Mutating an antibody Fv against an antibiotic biosynthesis monooxygenase

An arginine projects from a helix of the target, offering a binder both a positive charge and a long side chain to lie against. The target is an antibiotic biosynthesis monooxygenase from Hyphomicrobiales, and the binder is an antibody Fv. All structures and binding outcomes here are computed, and none is measured.

Target: MIYVVATLTIKPGSLEALRAPAAACIAETLKEKGCIAYELHQSLSDPEKLVFVEKWETREDLTAHSKQPHLAVWRDASAPHLVSRAIEIVHADKVEEF

Starting design: VH: QVQLKESGPGLVAPSQSLSITCTVSGFRLGFYYMNWVRQPPGKGLEWLGMIYDLGDTDYNSALKSRLSISKDNSKSQVFLKMNSLHTDDTARYYCARILNFSPAYWGQGTTLTVSS VL: DIQMTQSPASLSASVGETVTITCRASGNVGNYLAWYQQKQGKSPQLLVYYASNLADGVPSRFSGSGSGTQYSLKINSLQPEDFGSYYCQHMNVGHWTFGGGTKLEIK

Co-folded model of the target and the binder:
Amino acid sequence: MIYVVATLTIKPGSLEALRAPAAACIAETLKEKGCIAYELHQSLSDPEKLVFVEKWETREDLTAHSKQPHLAVWRDASAPHLVSRAIEIVHADKVEEF
Amino acid sequence: QVQLKESGPGLVAPSQSLSITCTVSGFRLGFYYMNWVRQPPGKGLEWLGMIYDLGDTDYNSALKSRLSISKDNSKSQVFLKMNSLHTDDTARYYCARILNFSPAYWGQGTTLTVSS
Amino acid sequence: DIQMTQSPASLSASVGETVTITCRASGNVGNYLAWYQQKQGKSPQLLVYYASNLADGVPSRFSGSGSGTQYSLKINSLQPEDFGSYYCQHMNVGHWTFGGGTKLEIK
Repeated sequence: MIYVVATLTIKPGSLEALRAPAAACIAETLKEKGCIAYELHQSLSDPEKLVFVEKWETREDLTAHSKQPHLAVWRDASAPHLVSRAIEIVHADKVEEF
Repeated sequence: QVQLKESGPGLVAPSQSLSITCTVSGFRLGFYYMNWVRQPPGKGLEWLGMIYDLGDTDYNSALKSRLSISKDNSKSQVFLKMNSLHTDDTARYYCARILNFSPAYWGQGTTLTVSS
Repeated sequence: DIQMTQSPASLSASVGETVTITCRASGNVGNYLAWYQQKQGKSPQLLVYYASNLADGVPSRFSGSGSGTQYSLKINSLQPEDFGSYYCQHMNVGHWTFGGGTKLEIK
């Protein structure tokens, strides 16, 4: 089980330009093999901080995702608006449900 | 302004290795995918390979055993290495930045001649 | 790997004519197909991406169309600056392929 936390800091006023490209990327990514969850969130305390929270069955599924054309489209659309990007890939040994 | 410039050795003997550097400016290399393409004299374009924004690579399957693509984001440089050169490797070599999953910004290219 | 068959290999036409260049893929490329123009001695320039979208600054007399395995580039009302070579390219995960090219010459 693989979790991904991708934190994006965007330039002020950029959210509206990103909304449609992000929605398109999410829709295509949810069709990919091994994609369990793929959501973009905005911080309540910082409107320029966005976070992708992702869940993948295998590390190989995530690697295949990284090479998809729809992800490249998203990266091209987002790059001019991006201040910084930090990606954490978490290899989960155990997941407890409540 | 987006700019890409290839620099390489110009002339190399058969069986030697090629090293070409693509120096970029006007964008953050670490946020983009980069592409290598060659064109033999009087012939069409041939895709060589690419490097993704996070450093993964894909190569032309016919050339994969001889190719290596790497980059240094801090120097704004992408590197192409090719081993075991043949006269058939004589071509103009281009780097390109990908936009909309297509090579949209191209350097001028650098000519490699492989001759004894 | 997907093979691209581009036709015709060469084409002669007069200014003001309409021309069409085709690319056929050996498998479905999902509209991840681009068209390039290359003038003699110059680097290629992107004309069309995602099969039908014009790149910035490309004249509206250029249009791309197609889906699945069959794609076309159309040039309406050919201008003197349009002669040169044209290439299609598709993108597949792990392998990218150019068509063989079409040389467009003015009569």

Numbering runs sequentially along each chain, without an antibody scheme. The arginine is target Arg75, and heavy-chain Asp53 forms salt bridges with both it and target Arg85, on a nearby strand. Target Lys67 pairs with heavy-chain Asp58 and touches heavy-chain Tyr52 and light-chain Val93. The third heavy-chain loop, CDR-H3, covers target Pro69, Ala72 and Asp76 along the helix.

Where does the heavy-chain Phe31→Tyr + Leu99→Gln mutant land relative to the starting design?

Result: above it in predicted binding, so it becomes the running best. In CDR-H1, Tyr31 keeps phenylalanine's contact with target Leu82, adds packing against target Arg85 and hydrogen-bonds to that residue's backbone. Gln99 only grazes target Asp76, where leucine packed, and the backbone of heavy-chain Thr57 gains a hydrogen bond to target Lys67. The new hydroxyl plausibly helps, though neither mutation is tested alone.

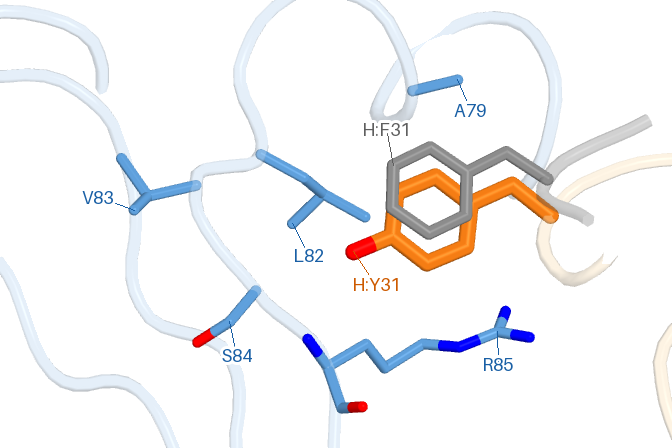
Heavy-chain Phe31→Tyr, with the old side chain gray, the new one orange, and target residues including Leu82 and Arg85 blue. Here and below, any dashes link polar atoms that lie close in one sampled model; the description keeps to bonds found in a majority of the models.

Is heavy-chain Tyr31→Phe + Gln99→Tyr + Phe101→Leu bad news for binding?

Result: yes, predicted binding suffers. Phe31 still packs but lacks the hydroxyl to bond with the backbone of target Arg85. Tyr99 lies against target Asp76, Leu101 keeps phenylalanine's contacts with target Pro69 and Ala72, and contacts with target Ser66 disappear. This again fits a useful hydroxyl at position 31, without proving it.

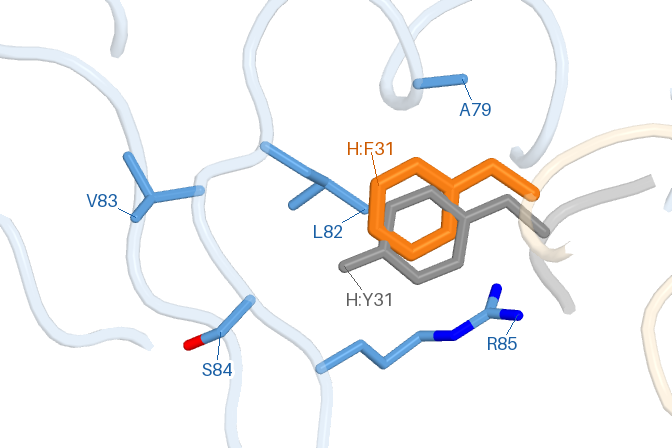
Heavy-chain Tyr31→Phe beside target Leu82 and Arg85.

What happens to binding when the antibody carries heavy-chain Tyr52→His + Asp53→Asn + Asp58→Asn?

Result: it is predicted to deteriorate sharply. These CDR-H2 residues ordinarily engage target Ser66, Lys67, Arg75 and Arg85, but the mutant cannot be placed reliably on the target. Asparagine has roughly aspartate's shape without its charge, so lost salt bridges are a reasonable inference, although the histidine may contribute.

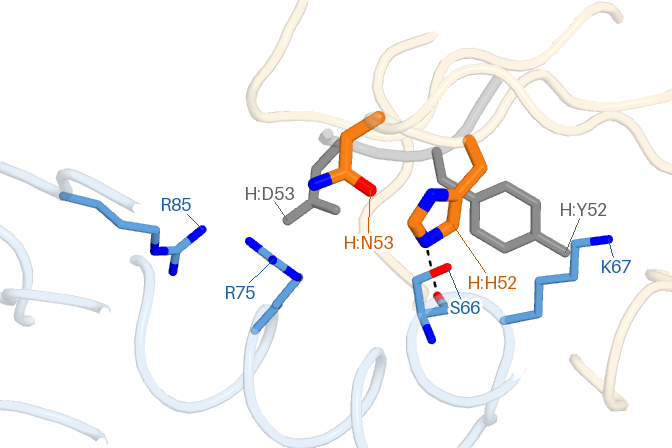
Heavy-chain Tyr52→His + Asp53→Asn with target Ser66, Lys67, Arg75 and Arg85.

Would heavy-chain Gly30→Glu + Ile98→Phe + Phe101→Leu tighten or loosen the grip?

Result: tighten it, by prediction, and all three mutations are carried forward. Where isoleucine merely brushed target Asp76, Phe98 rests on target Ala72. Leu101 keeps target Pro69 and trades Ala72 for Val73. Heavy-chain Gln99 and light-chain Met91 and Val93 also gain packing, while contacts with target Ser66 go. Glu30 simply retains glycine's backbone hydrogen bond to target Arg85. Together, the mutations may cover the helix's nonpolar face better.

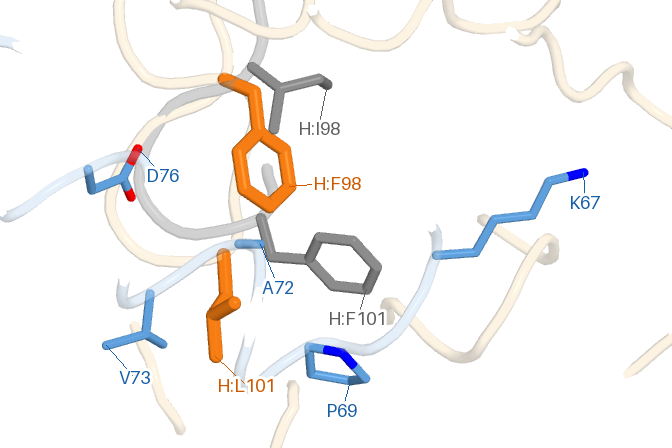
Heavy-chain Ile98→Phe + Phe101→Leu near target Pro69, Ala72, Val73 and Asp76.

Is binding lost with heavy-chain Ala104→Leu + light-chain Leu33→Val + light-chain Asn92→Gly?

Result: modelled binding declines. None of these positions touches the target steadily, before or after. Target Pro69 loses heavy-chain Leu101 and gains light-chain Val93, suggesting an indirect shift of the loops.

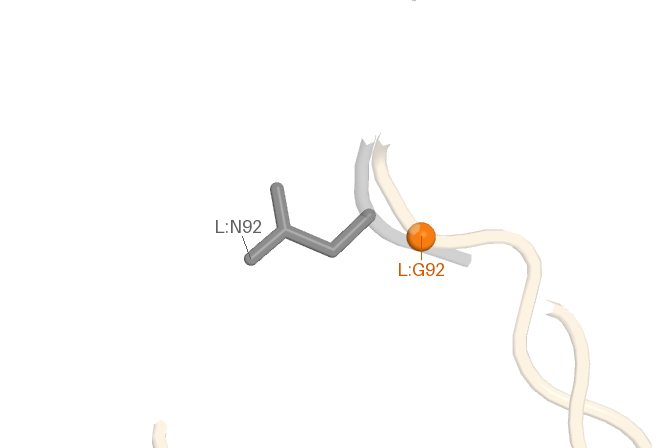
Light-chain Asn92→Gly, with no target residue close enough to draw.

Does heavy-chain Asp53→Trp + heavy-chain Asn100→Lys + light-chain Val93→Gln weaken or strengthen binding?

Result: it greatly weakens predicted binding. Trp53 spreads over target Leu71, Arg75 and Ile87 but gives up the salt bridges. Lys100 loses the backbone hydrogen bond to target Asp76, and Gln93 leaves target Lys67. Heavy-chain Glu30, Tyr31 and Leu101 lose contacts too. The added packing apparently cannot repay these losses.

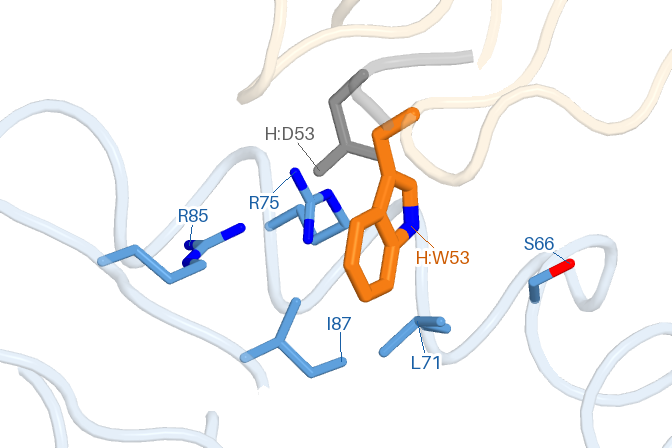
Heavy-chain Asp53→Trp among target Leu71, Arg75, Arg85 and Ile87.

Where does heavy-chain Ser102→Gly + light-chain Asn92→Gly land relative to the running best?

Result: on par in predicted binding, so the running best stays. Neither position holds the target, with or without its side chain. Gains elsewhere at target Ser66 and Pro69 may offset losses at Arg75, Ala79 and Val83.

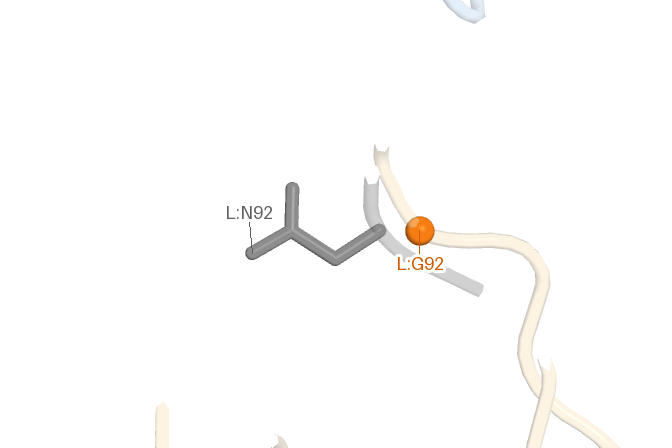
Light-chain Asn92→Gly, with no target residue nearby.

Does heavy-chain Ser102→Gly + light-chain Val93→Leu spell trouble?

Result: yes, computed binding suffers. Gly102 stays off the target. In CDR-L3, the longer Leu93 meets target Gln68 in place of Lys67, while heavy-chain Leu101 loses target Pro69. This rearrangement may be costly, but it cannot be assigned to either mutation alone.

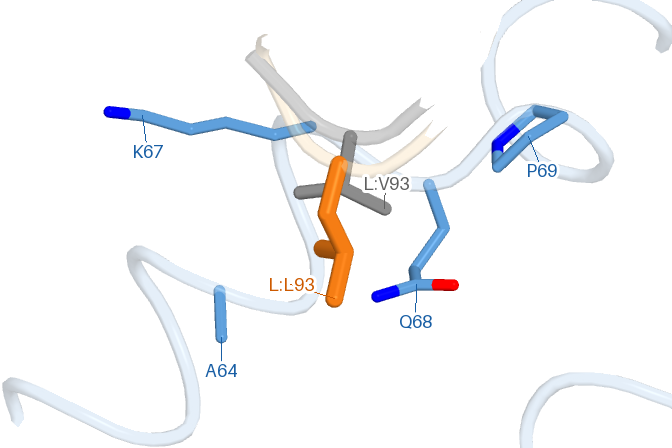
Light-chain Val93→Leu beside target Lys67, Gln68 and Pro69.

What becomes of binding with heavy-chain Ala104→Leu + light-chain Val93→Leu?

Result: it is expected to deteriorate. Leu104, like alanine, makes no lasting contact. Leu93 keeps target Lys67 and adds Gln68, and heavy-chain Tyr31 gains a hydrogen bond to the backbone of target Val83. These contacts do not explain the decline.

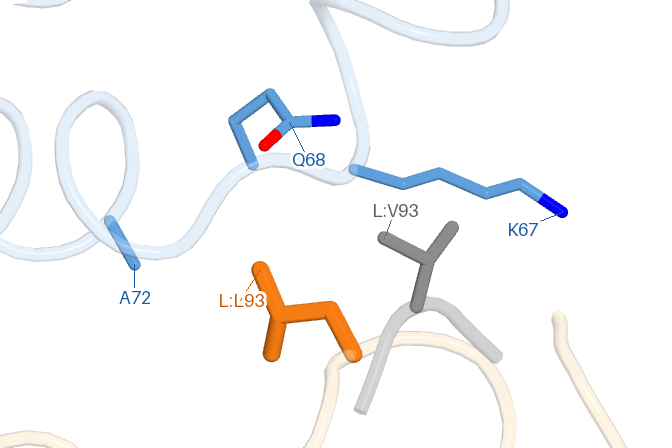
Light-chain Val93→Leu near target Lys67, Gln68 and Ala72, with the old binder laid onto the new pose.

Would heavy-chain Tyr33→Leu + Asn100→Asp + Leu101→Arg tighten or loosen the hold?

Result: loosen it severely, by prediction. In the running best, Tyr33 lies against target Ala72 and Arg75, the Asn100 backbone bonds to target Asp76, and Leu101 covers target Pro69 and Val73. The mutant has no trustworthy bound structure, so we can only infer the causes: a missing aromatic ring, an acid facing another acid, and a charge on a nonpolar patch.

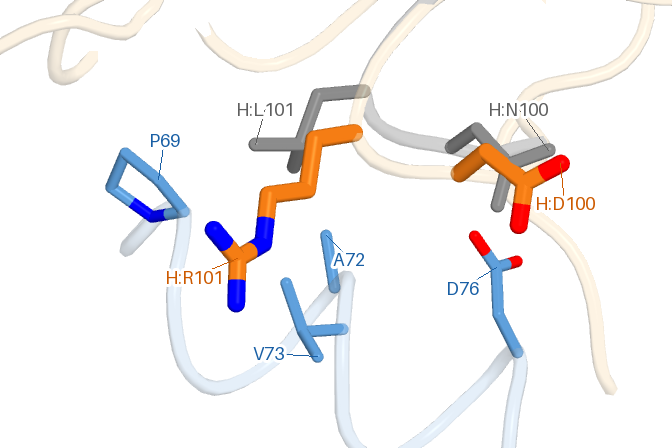
Heavy-chain Asn100→Asp + Leu101→Arg with target Pro69, Ala72, Val73 and Asp76.

Is binding lost with heavy-chain Asp53→Trp + heavy-chain Thr57→Ile + light-chain Val93→His?

Result: yes, predicted binding falls steeply. Trp53 contacts target Leu71, Arg75, Arg85 and Ile87, while heavy-chain Leu54 loses that isoleucine. Ile57 only skims target Lys67, as threonine did, and His93 loses valine's contact with it. Packing again seems a poor substitute for charge pairing, although both tryptophan mutants also alter light-chain position 93.

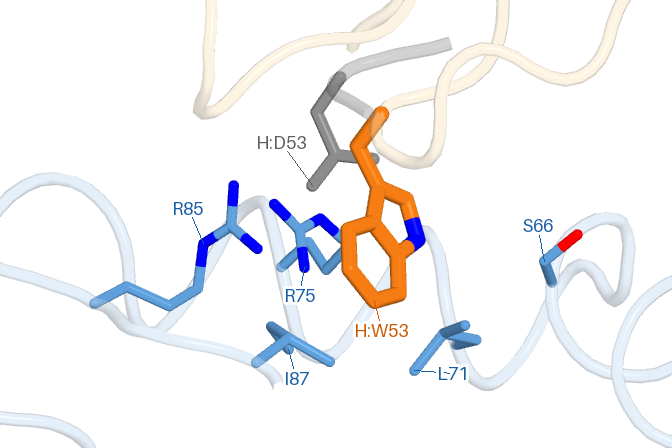
Heavy-chain Asp53→Trp beside target Leu71, Arg75, Arg85 and Ile87.

Does heavy-chain Arg28→Pro + light-chain Val93→Leu + light-chain Trp96→Phe weaken or strengthen binding?

Result: it strengthens modelled binding, giving a new running best. Pro28 drops arginine's hydrogen bond to the backbone of target Val83. Leu93 exchanges packing on target Lys67 for glancing contact with Lys67, Gln68 and Pro69, and neither ring at position 96 engages the target steadily. The contacts do not account for the gain, though proline might stiffen CDR-H1. Notice that Leu93 also appeared in losing mutants, so its company seems to matter.

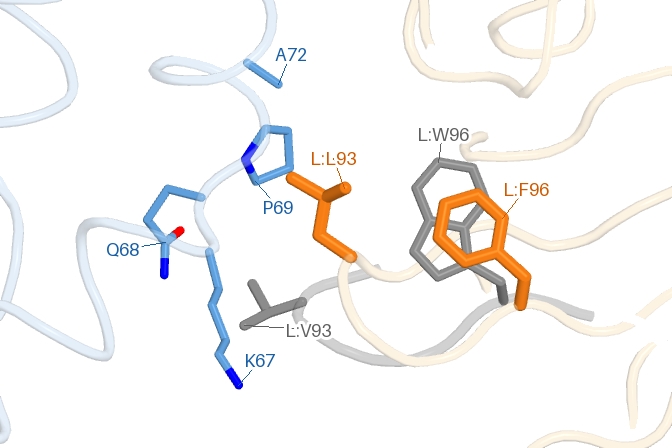
Light-chain Val93→Leu + Trp96→Phe with target Lys67, Gln68, Pro69 and Ala72.

Where does heavy-chain Tyr52→Asp + Asp53→Ser + Asp58→Gln stand against the running best?

Result: far below it in predicted binding. No dependable bound arrangement emerges. The mutations remove the ring lying against target Lys67 and the acids that pair with target Lys67, Arg75 and Arg85. A new aspartate at position 52 does not rescue the mutant, suggesting that the placement of negative charge matters.

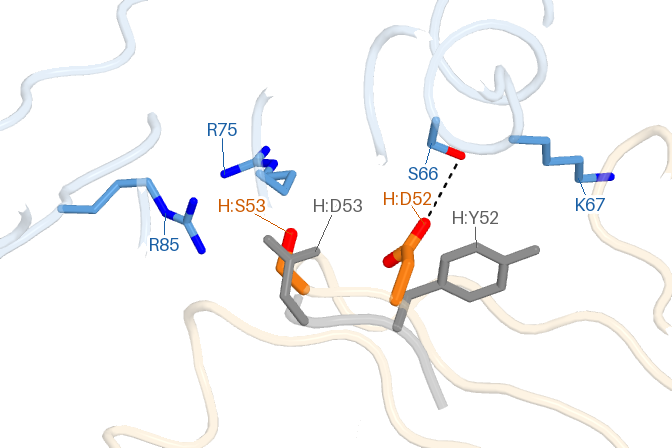
Heavy-chain Tyr52→Asp + Asp53→Ser with target Ser66, Lys67, Arg75 and Arg85.

Is light-chain Asn31→Lys + Met91→Val bad news for binding?

Result: no, the prediction is neutral, and the running best stays. Neither position has a lasting target contact in the running best or the mutant. Heavy-chain Phe98 loses target Ala72 at no evident cost.

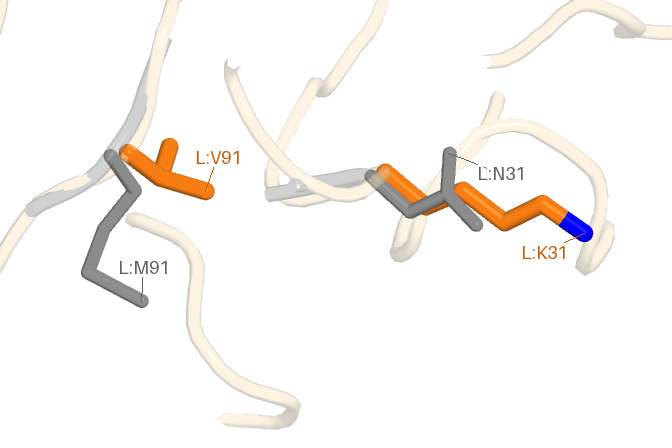
Light-chain Asn31→Lys + Met91→Val, with no target residue close enough to show.

What happens when the binder carries light-chain Leu33→Val + Asn92→Gly?

Result: binding is predicted to stay level, and the mutations are not kept. Both positions remain off the target, while light-chain Leu93 settles against target Gln68. The same pair fared worse alongside heavy-chain Ala104→Leu, which casts suspicion on that leucine, though the running best has since changed.

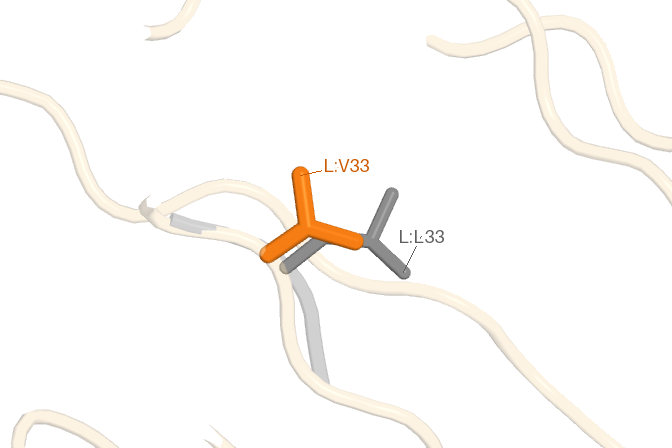
Light-chain Leu33→Val, with no target residue in view.

The best design overall carries heavy-chain Arg28→Pro + Gly30→Glu + Phe31→Tyr + Ile98→Phe + Leu99→Gln + Phe101→Leu and light-chain Val93→Leu + Trp96→Phe. It is predicted to bind far better than the start, with a confidently modelled interface.

Final design: VH: QVQLKESGPGLVAPSQSLSITCTVSGFPLEYYYMNWVRQPPGKGLEWLGMIYDLGDTDYNSALKSRLSISKDNSKSQVFLKMNSLHTDDTARYYCARFQNLSPAYWGQGTTLTVSS VL: DIQMTQSPASLSASVGETVTITCRASGNVGNYLAWYQQKQGKSPQLLVYYASNLADGVPSRFSGSGSGTQYSLKINSLQPEDFGSYYCQHMNLGHFTFGGGTKLEIK

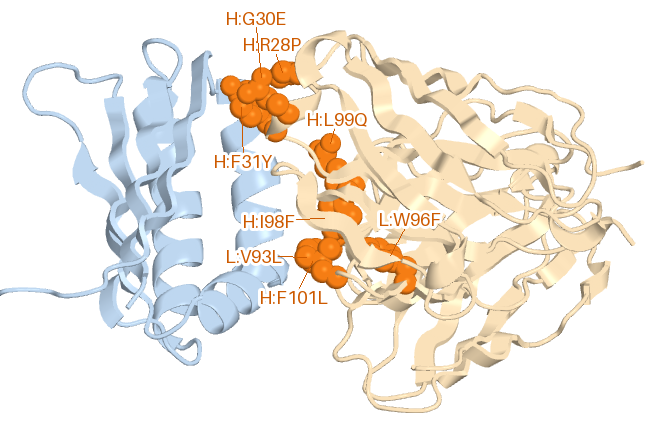
The final complex, with the target pale blue, the binder pale orange and side chains that differ from the start as orange spheres.

So what does this target want? The predictions favor acids at heavy-chain positions 53 and 58, the first facing target Arg75 and Arg85 and the second Lys67, with heavy-chain Tyr33 and Tyr52 packed alongside. At the strand, they favor heavy-chain Tyr31 against target Leu82 and Arg85, and a backbone hydrogen bond from heavy-chain position 30. Along the helix, they favor nonpolar side chains at heavy-chain positions 98 and 101 over target Pro69, Ala72 and Val73, with the backbone of heavy-chain Asn100 bonded to target Asp76.

Because the mutations come in groups, the warnings are inferences too. The predictions disfavor neutralizing the CDR-H2 acids or trading them for bulk, placing charges at heavy-chain positions 100 and 101, and enlarging heavy-chain Ala104 to leucine.